# Editing a nanobody against FN3con

The target is FN3con, a synthetic fibronectin type III domain: MHHHHHHLVPRGSPSPPGNLRVTDVTSTSVTLSWEPPPGPITGYRVEYREAGGEWKEVTVPGSETSYTVTGLKPGTEYEFRVRAVNGAGEGPPSSVSVTT

The starting binder is a nanobody of 121 residues: QVQLVESGGGLVQAGGSLRLSCAASGFTVSRYNIHWYRQAPGKEREWVAAITFTDGDTHYADSVKGRFTISRDNAKNTVYLQMNSLKPEDTAVYYCNVNIQRRRGTSRTYWGQGTQVTVSA

Predicted starting complex, target first:
Amino acid sequence: MHHHHHHLVPRGSPSPPGNLRVTDVTSTSVTLSWEPPPGPITGYRVEYREAGGEWKEVTVPGSETSYTVTGLKPGTEYEFRVRAVNGAGEGPPSSVSVTT
Amino acid sequence: QVQLVESGGGLVQAGGSLRLSCAASGFTVSRYNIHWYRQAPGKEREWVAAITFTDGDTHYADSVKGRFTISRDNAKNTVYLQMNSLKPEDTAVYYCNVNIQRRRGTSRTYWGQGTQVTVSA
């Protein structure tokens, strides 16, 4: 097309977020950081649970690459997963676990 | 030390099948999400499939759904990609990877060296 070659149309759901990691842990909170996958991202779904428990979910704006989950139990193992969302849908998760 | 070694690539006719292996050492595959990516000549690396460390949930790119199956053998510490109904557009070097959190603020993504898959018309 005539003057914008970086305009990418999503051809499907996003790839997983890159380099998902825990950047801070307290007795009751966990901070996650990640890299956006290629292409335009409209949001992220951050999900967490105690190992074996039910998933809880938070929606994070696509402009953010970090989120802090609060209200966690001390000394407890939690699983976290982050999925990117674009105009075509929701991608697969990247995951990490950590003990508060 | 963490290492991933892919194998099982080769030359196959369209419509054929291959099974790729990702043998892991230095970590336990059932404790991490394992991903397959591929890269065709002149193209960006693209995500293909993943198996999660929770109960073996599996995820696939739209272009491979229904044709590819990812699985895990914990006893062999190995992840597989069964590729059926192969098409010429599946031709690529296939890589597995893992992202490992070692401590707060520290993680690293490890890649295998890749295995070539070539699908002839």

The site takes in target residues from S13 to V25, where a loop runs into a strand, the stretch from P92 to S95, and the strand arginines R49, R81 and R83. At the start, the nanobody's CDR3 lies along target N19 to V25. Binder H35, W47 and H59 cover the target prolines P16, P92 and P93, while binder N33 and F53 meet target S95.

Both chains are numbered sequentially, with no antibody numbering scheme. All structures here are computed, and every statement about binding is a prediction drawn from those models rather than a measurement. A script chooses the edits and applies them to the template, the best design so far.

## 1. N33D and S107V

N33D in CDR1 and S107V in CDR3 are together expected to help. D33 keeps the hydrogen bond to target S95, rests against that serine, and bonds to its backbone in place of the backbone of P93. V107 trades a hydrogen bond to target N19 for contact with R21, whose long aliphatic stem can suit a valine.

Elsewhere, binder F53 reaches target S97 and the backbone of binder T54 bonds to target R49, while binder N99 lets go of target L20. The gain cannot be assigned to either edit, and both enter the template.

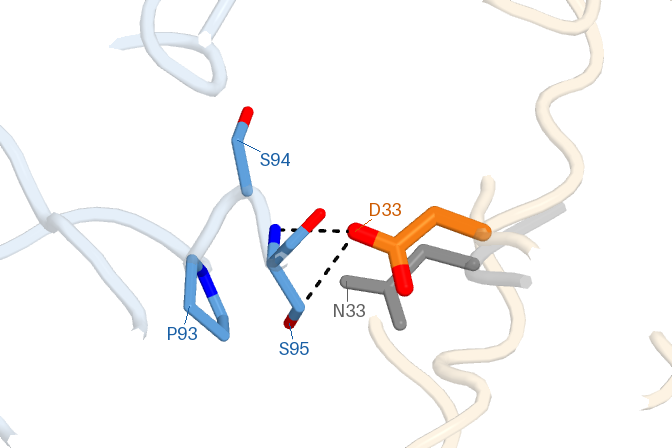
N33D beside target P93, S94 and S95, with the old side chain gray, the new one orange and target residues blue. Throughout, dashed lines are the polar contacts of just the one model drawn; the text goes by what most predictions agree on, which may be fewer bonds.

## 2. F53T

With F53T in CDR2, the nanobody is predicted to bind far more weakly. The phenylalanine lies across target S95, V96 and S97, whereas threonine finds no lasting partner. Its neighbors suffer too: binder T54 loses target R49 and E79, and binder D55 loses its salt bridge to target R81. A new bond from binder R104 to the backbone of target V25 does not compensate. Threonine may unsettle the surrounding loop, so the damage need not come from the missing ring alone. The template keeps F53.

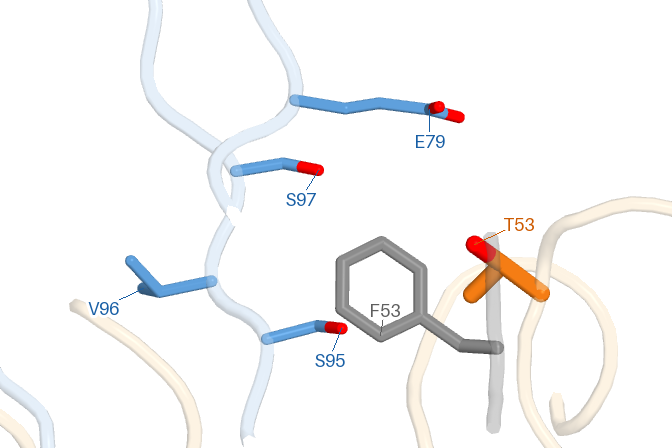
F53T with target E79, S95, V96 and S97.

## 3. D33N and G105E

This variant pairs the reversion D33N with G105E in CDR3 and is expected to be a much weaker binder. In the template, D33 holds target S95 and G105 bonds backbone to backbone with target V22. The variant cannot be placed reliably on the target, so its contacts are unknown. Since the starting design accommodates N33, suspicion falls on the glutamate, which could crowd the strand or repel target D24. Neither edit is kept.

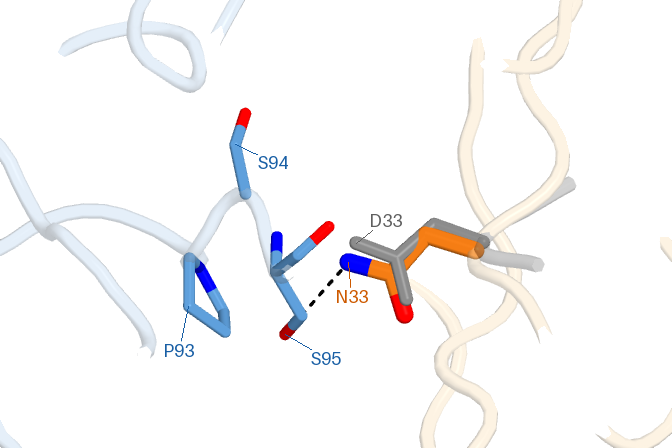
D33N near target P93, S94 and S95.

## 4. H35R and H59M

Combining H35R in CDR1 with H59M in CDR2 is expected to hurt badly. R35 stays against target P16 and adds a hydrogen bond to S94, and binder W47 picks up target S15. M59 retains target P92 but loses P93. A flat ring may cover the adjacent prolines better than a flexible methionine, or arginine's charge may be costly to bury. The variant cannot separate these explanations, and both histidines stay.

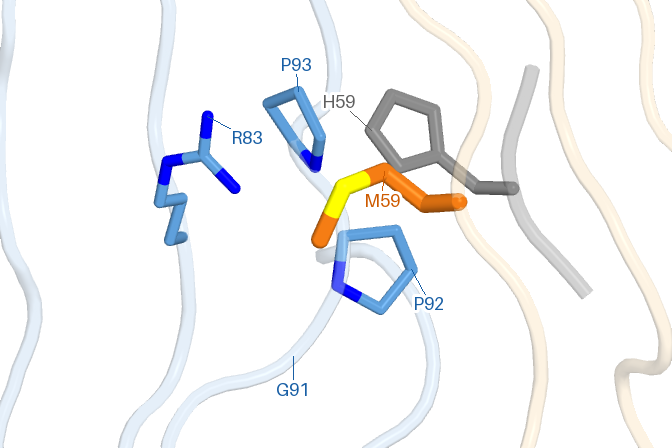
H59M with target R83, G91, P92 and P93.

## 5. H59T and R104K

The variant carrying H59T in CDR2 and R104K in CDR3 is predicted to bind more weakly. Threonine, like methionine, touches target P92 without reaching P93. K104 shifts from target D24 and V25 to T23 and D24, forming a salt bridge with the aspartate. The repeated loss of P93 suggests that histidine fits this spot, although neither replacement is tested alone. The template is unchanged.

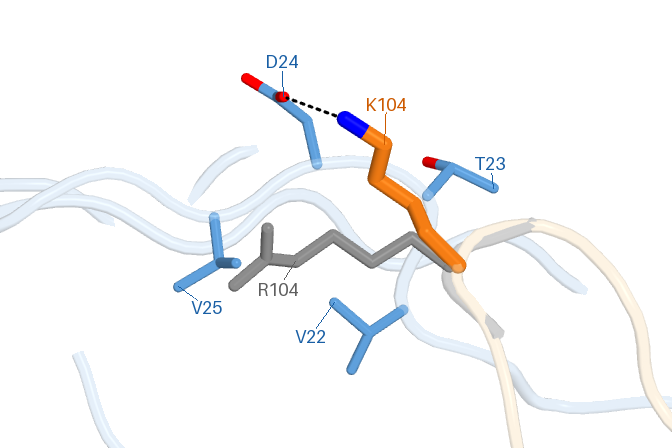
R104K along target V22, T23, D24 and V25.

## 6. R104Q and G105M

The adjacent CDR3 edits R104Q and G105M are expected to give a weaker binder. Glutamine leaves target D24 but stays on V25 and bonds to its backbone. Methionine gives up the glycine's backbone bond to target V22 and gains nothing stable in return. Glycine plausibly allows a close approach of the main chains that a side chain disturbs. Both edits are dropped.

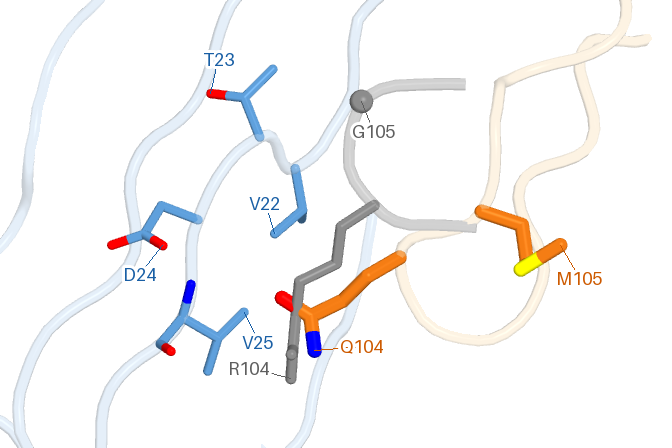
R104Q and G105M beside target V22 to V25.

## 7. D55W

On its own, D55W in CDR2 is expected to hurt a great deal. The binder's aspartate forms salt bridges with target R49 and R81. Tryptophan lies against those arginines and the target's own W55, but cannot balance their charge. The likely lesson is that aromatic bulk is a poor substitute for a well-placed carboxylate on this basic patch. D55 remains.

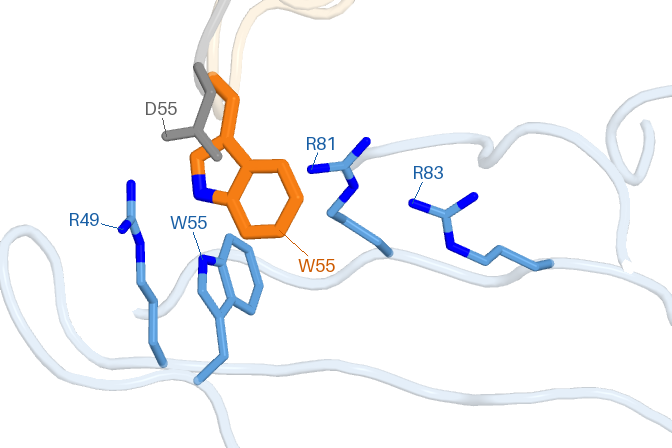
Binder edit D55W among target R49, W55, R81 and R83.

## 8. T52F

Much weaker binding is predicted for T52F in CDR2. The threonine only grazes target P93 and S95, and with phenylalanine the model yields no trustworthy arrangement of the complex. A large, rigid ring may exceed the available space, though there are no new contacts to confirm this. The edit is discarded.

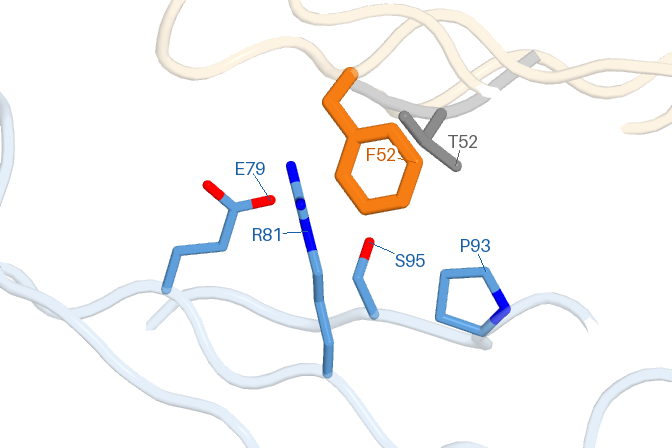
T52F near target E79, R81, P93 and S95.

## 9. D33E and F53L

D33E in CDR1 plus F53L in CDR2 is expected to make a far weaker binder. In the template both positions converge on target S95, with F53 extending over V96 and S97. The variant has no dependable binding geometry. Glutamate's extra methylene might misplace the hydrogen bonds that aspartate makes, but leucine could equally be responsible. The template stands.

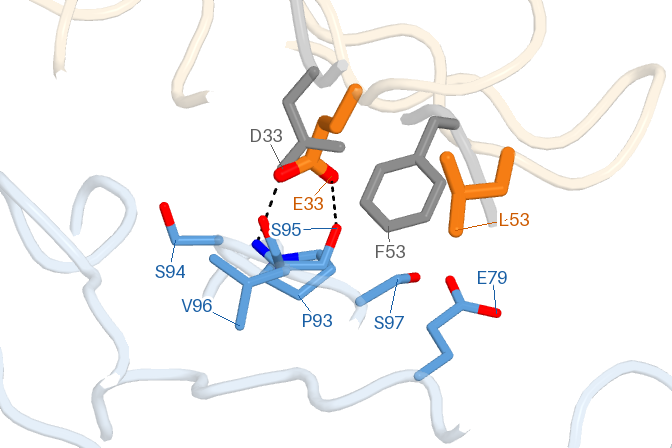
D33E and F53L with target E79 and P93 to S97.

## 10. T54Y and D55E

With T54Y and D55E in CDR2, the design is predicted to bind much more weakly. Y54 still touches target W55, but exchanges the threonine's contacts with target R49 and E79 for packing and hydrogen bonds at R81 and S95. E55 keeps the salt bridge to target R49 and loses the one to R81. That bridge also disappears with F53T and D55W, which suggests that pairing R81 with an acid matters more than the tyrosine's added contacts. Neither edit is carried forward.

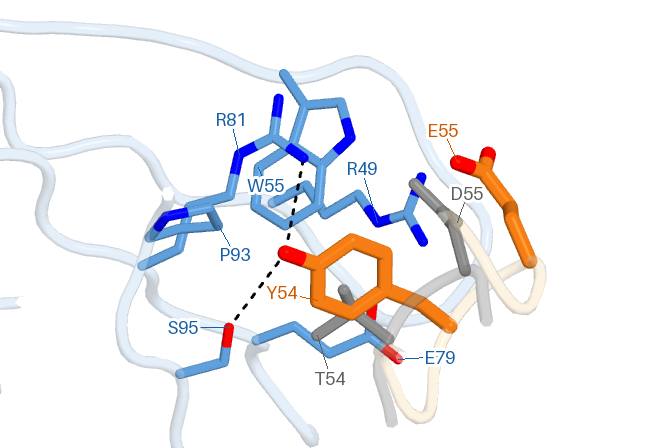
T54Y and D55E among target R49, W55, E79, R81, P93 and S95.

## 11. R104G and G105Y

R104G and G105Y, which move the bulky side chain one place along CDR3, are expected to hurt. G104 falls away from target D24 and V25. Y105 spreads over target V22 to V25 and bonds to the V25 backbone, and binder W47 gains target S15. As with methionine at 105, however, the main-chain bond to target V22 is gone, and side-chain coverage apparently does not replace it. The template stays as it is.

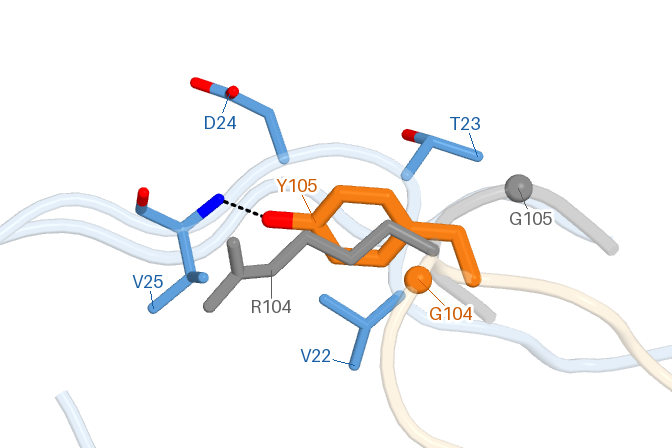
R104G and G105Y along target V22 to V25.

## 12. N99E

The single CDR3 edit N99E is predicted to make the nanobody bind more tightly. The asparagine only brushes target N19, while glutamate hydrogen-bonds to its backbone, and binder V107 now settles against that residue too. The longer side chain probably brings an acceptor within reach of the backbone amide. Here the gain belongs to one edit, and E99 joins the template.

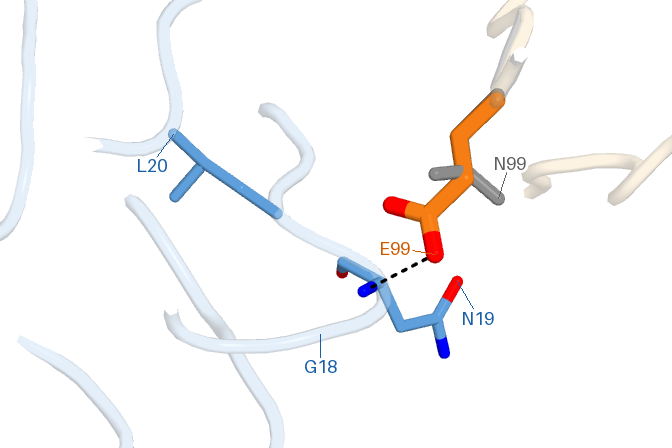
N99E beside target G18, N19 and L20.

## 13. T52L and D57E

T52L and D57E, both in CDR2, are expected to produce a stronger binder. Each turns a marginal contact into a definite one: L52 sits against target P93, and E57 forms a salt bridge with target R81, which aspartate scarcely reaches. Binder T54 moves its hydrogen bonding from target R49 to R81, and binder R104 loses a salt bridge to target D24.

Leucine, smaller and more adaptable than phenylalanine, may fit where the ring does not, and glutamate seems to supply the needed reach. Their shares are unknown, and both pass into the template.

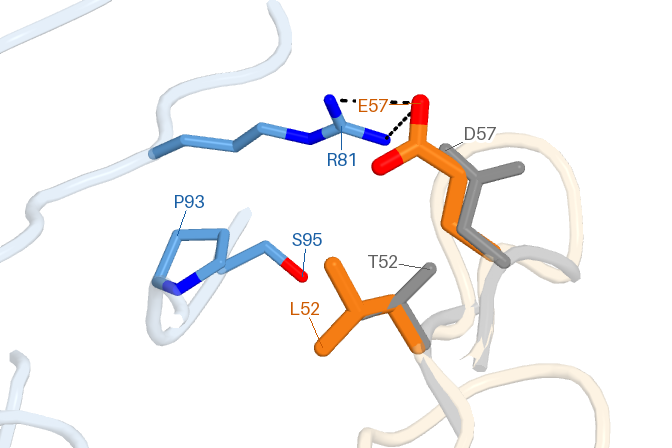
T52L and D57E with target R81, P93 and S95.

## 14. R108K

R108K in CDR3 is expected to make essentially no difference. Neither residue engages the target consistently and the charge is conserved, so the interface has little reason to respond. The template retains R108.

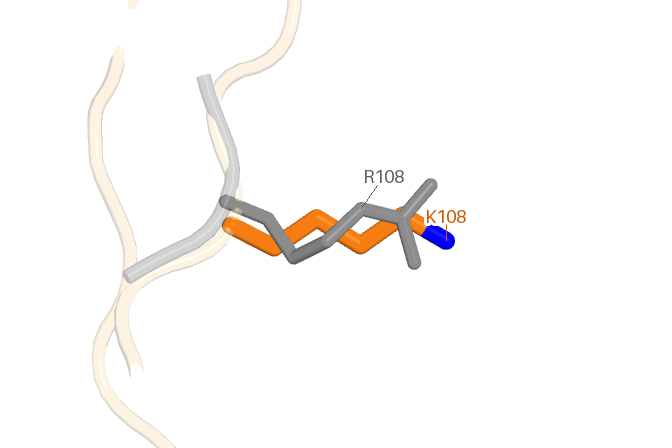
R108K, with no target residue close enough to draw.

## 15. T54H and R104K

Weaker binding is predicted when T54H in CDR2 accompanies R104K in CDR3. H54 touches target W55 and R81, but lacks the threonine's hydrogen bonds to R81 and its contact with target E79. K104 makes a salt bridge with target D24 and leaves V25. Binder T109 gains a bond to target N19, while binder W47 loses target S15. The missing bonds to R81 are a plausible cost, though lysine, also present in variant 5, may contribute. Both edits are set aside.

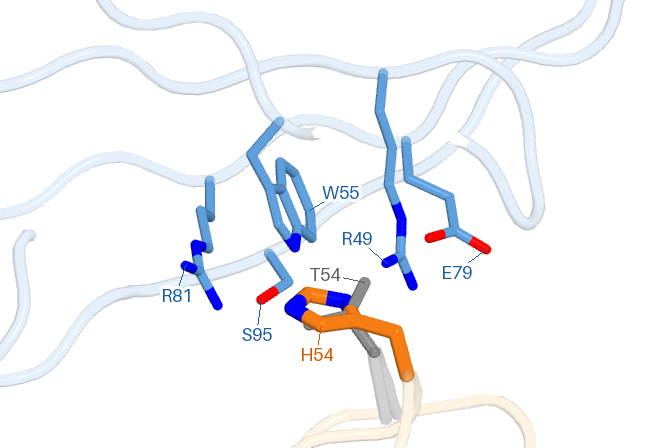
T54H among target R49, W55, E79, R81 and S95.

## 16. H35W and E99S

H35W in CDR1 together with E99S in CDR3 is expected to hurt. Tryptophan keeps target P16 and adds S94, but binder W47 slips off target S15. Serine appears too short to keep the glutamate's bond to the backbone of target N19. Given the predicted benefit of N99E alone, this probably explains part of the decline, leaving the tryptophan's effect uncertain. H35 and E99 stay.

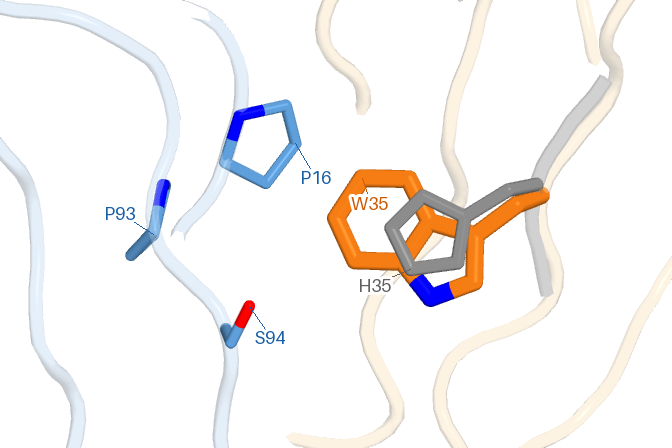
H35W near target P16, P93 and S94.

## 17. F53P and R104L

With F53P in CDR2 and R104L in CDR3, the nanobody is predicted to bind more tightly. Proline merely skims target S95, where phenylalanine covers E79 and S95 to S97. Binder L52 also loses target P93, and binder T54 loses target W55 and E79. L104 leaves target T23 to V25 for V22, a natural hydrophobic partner.

These contacts, mostly losses, do not readily explain the gain. Proline might stiffen CDR2 in a useful shape, or leucine might carry the improvement. Both edits are kept.

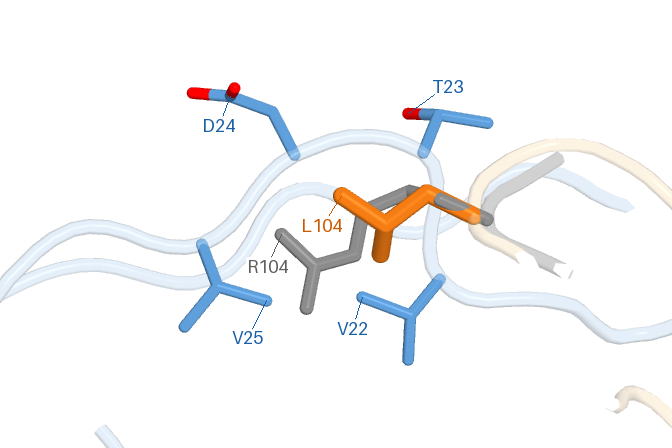
R104L beside target V22, T23, D24 and V25.

## The final design and what the target favors

Variant 17 is the best overall. It carries N33D, T52L, F53P, D57E, N99E, R104L and S107V, has a confidently modeled interface, and is predicted to bind far more tightly than the start.

Its sequence is: QVQLVESGGGLVQAGGSLRLSCAASGFTVSRYDIHWYRQAPGKEREWVAAILPTDGETHYADSVKGRFTISRDNAKNTVYLQMNSLKPEDTAVYYCNVEIQRRLGTVRTYWGQGTQVTVSA

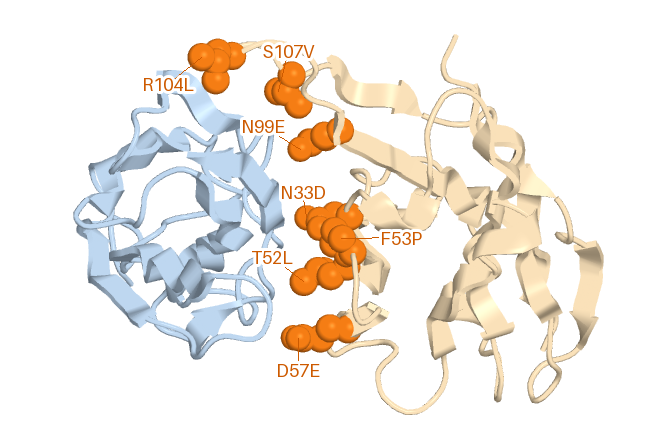
The final complex, with the target pale blue, the binder pale orange and side chains that differ from the start as orange spheres.

The predictions favor acidic side chains of suitable length: binder D33 at target S95, E57 at target R81, and E99 at the backbone of target N19. Near the target's arginines, they also prefer aspartate at binder position 55 and threonine at 54 to the replacements tried.

Along the target's N19 to V25 stretch, they favor backbone hydrogen bonds flanked by modest hydrophobic groups. Binder Q101 and G105 bond to target V22, with binder L104 against the same valine. Binder V107 covers target N19 and R21, and binder T109 bonds to N19. Over the target's prolines, the favored design retains the rings of H35, H59 and framework W47, although W47, like Q101, is never varied.

The clearest edits to avoid, each tested alone, are T52F, F53T and D55W, whereas leucine at 52 and proline at 53 belong to favored pairs. Every variant that replaces G105 or either histidine is also predicted to bind more weakly, always with a second edit present. Extra bulk often adds contacts without improving the prediction, so the models favor side chains sized to preserve the backbone bonds and the charge pairing at target R81.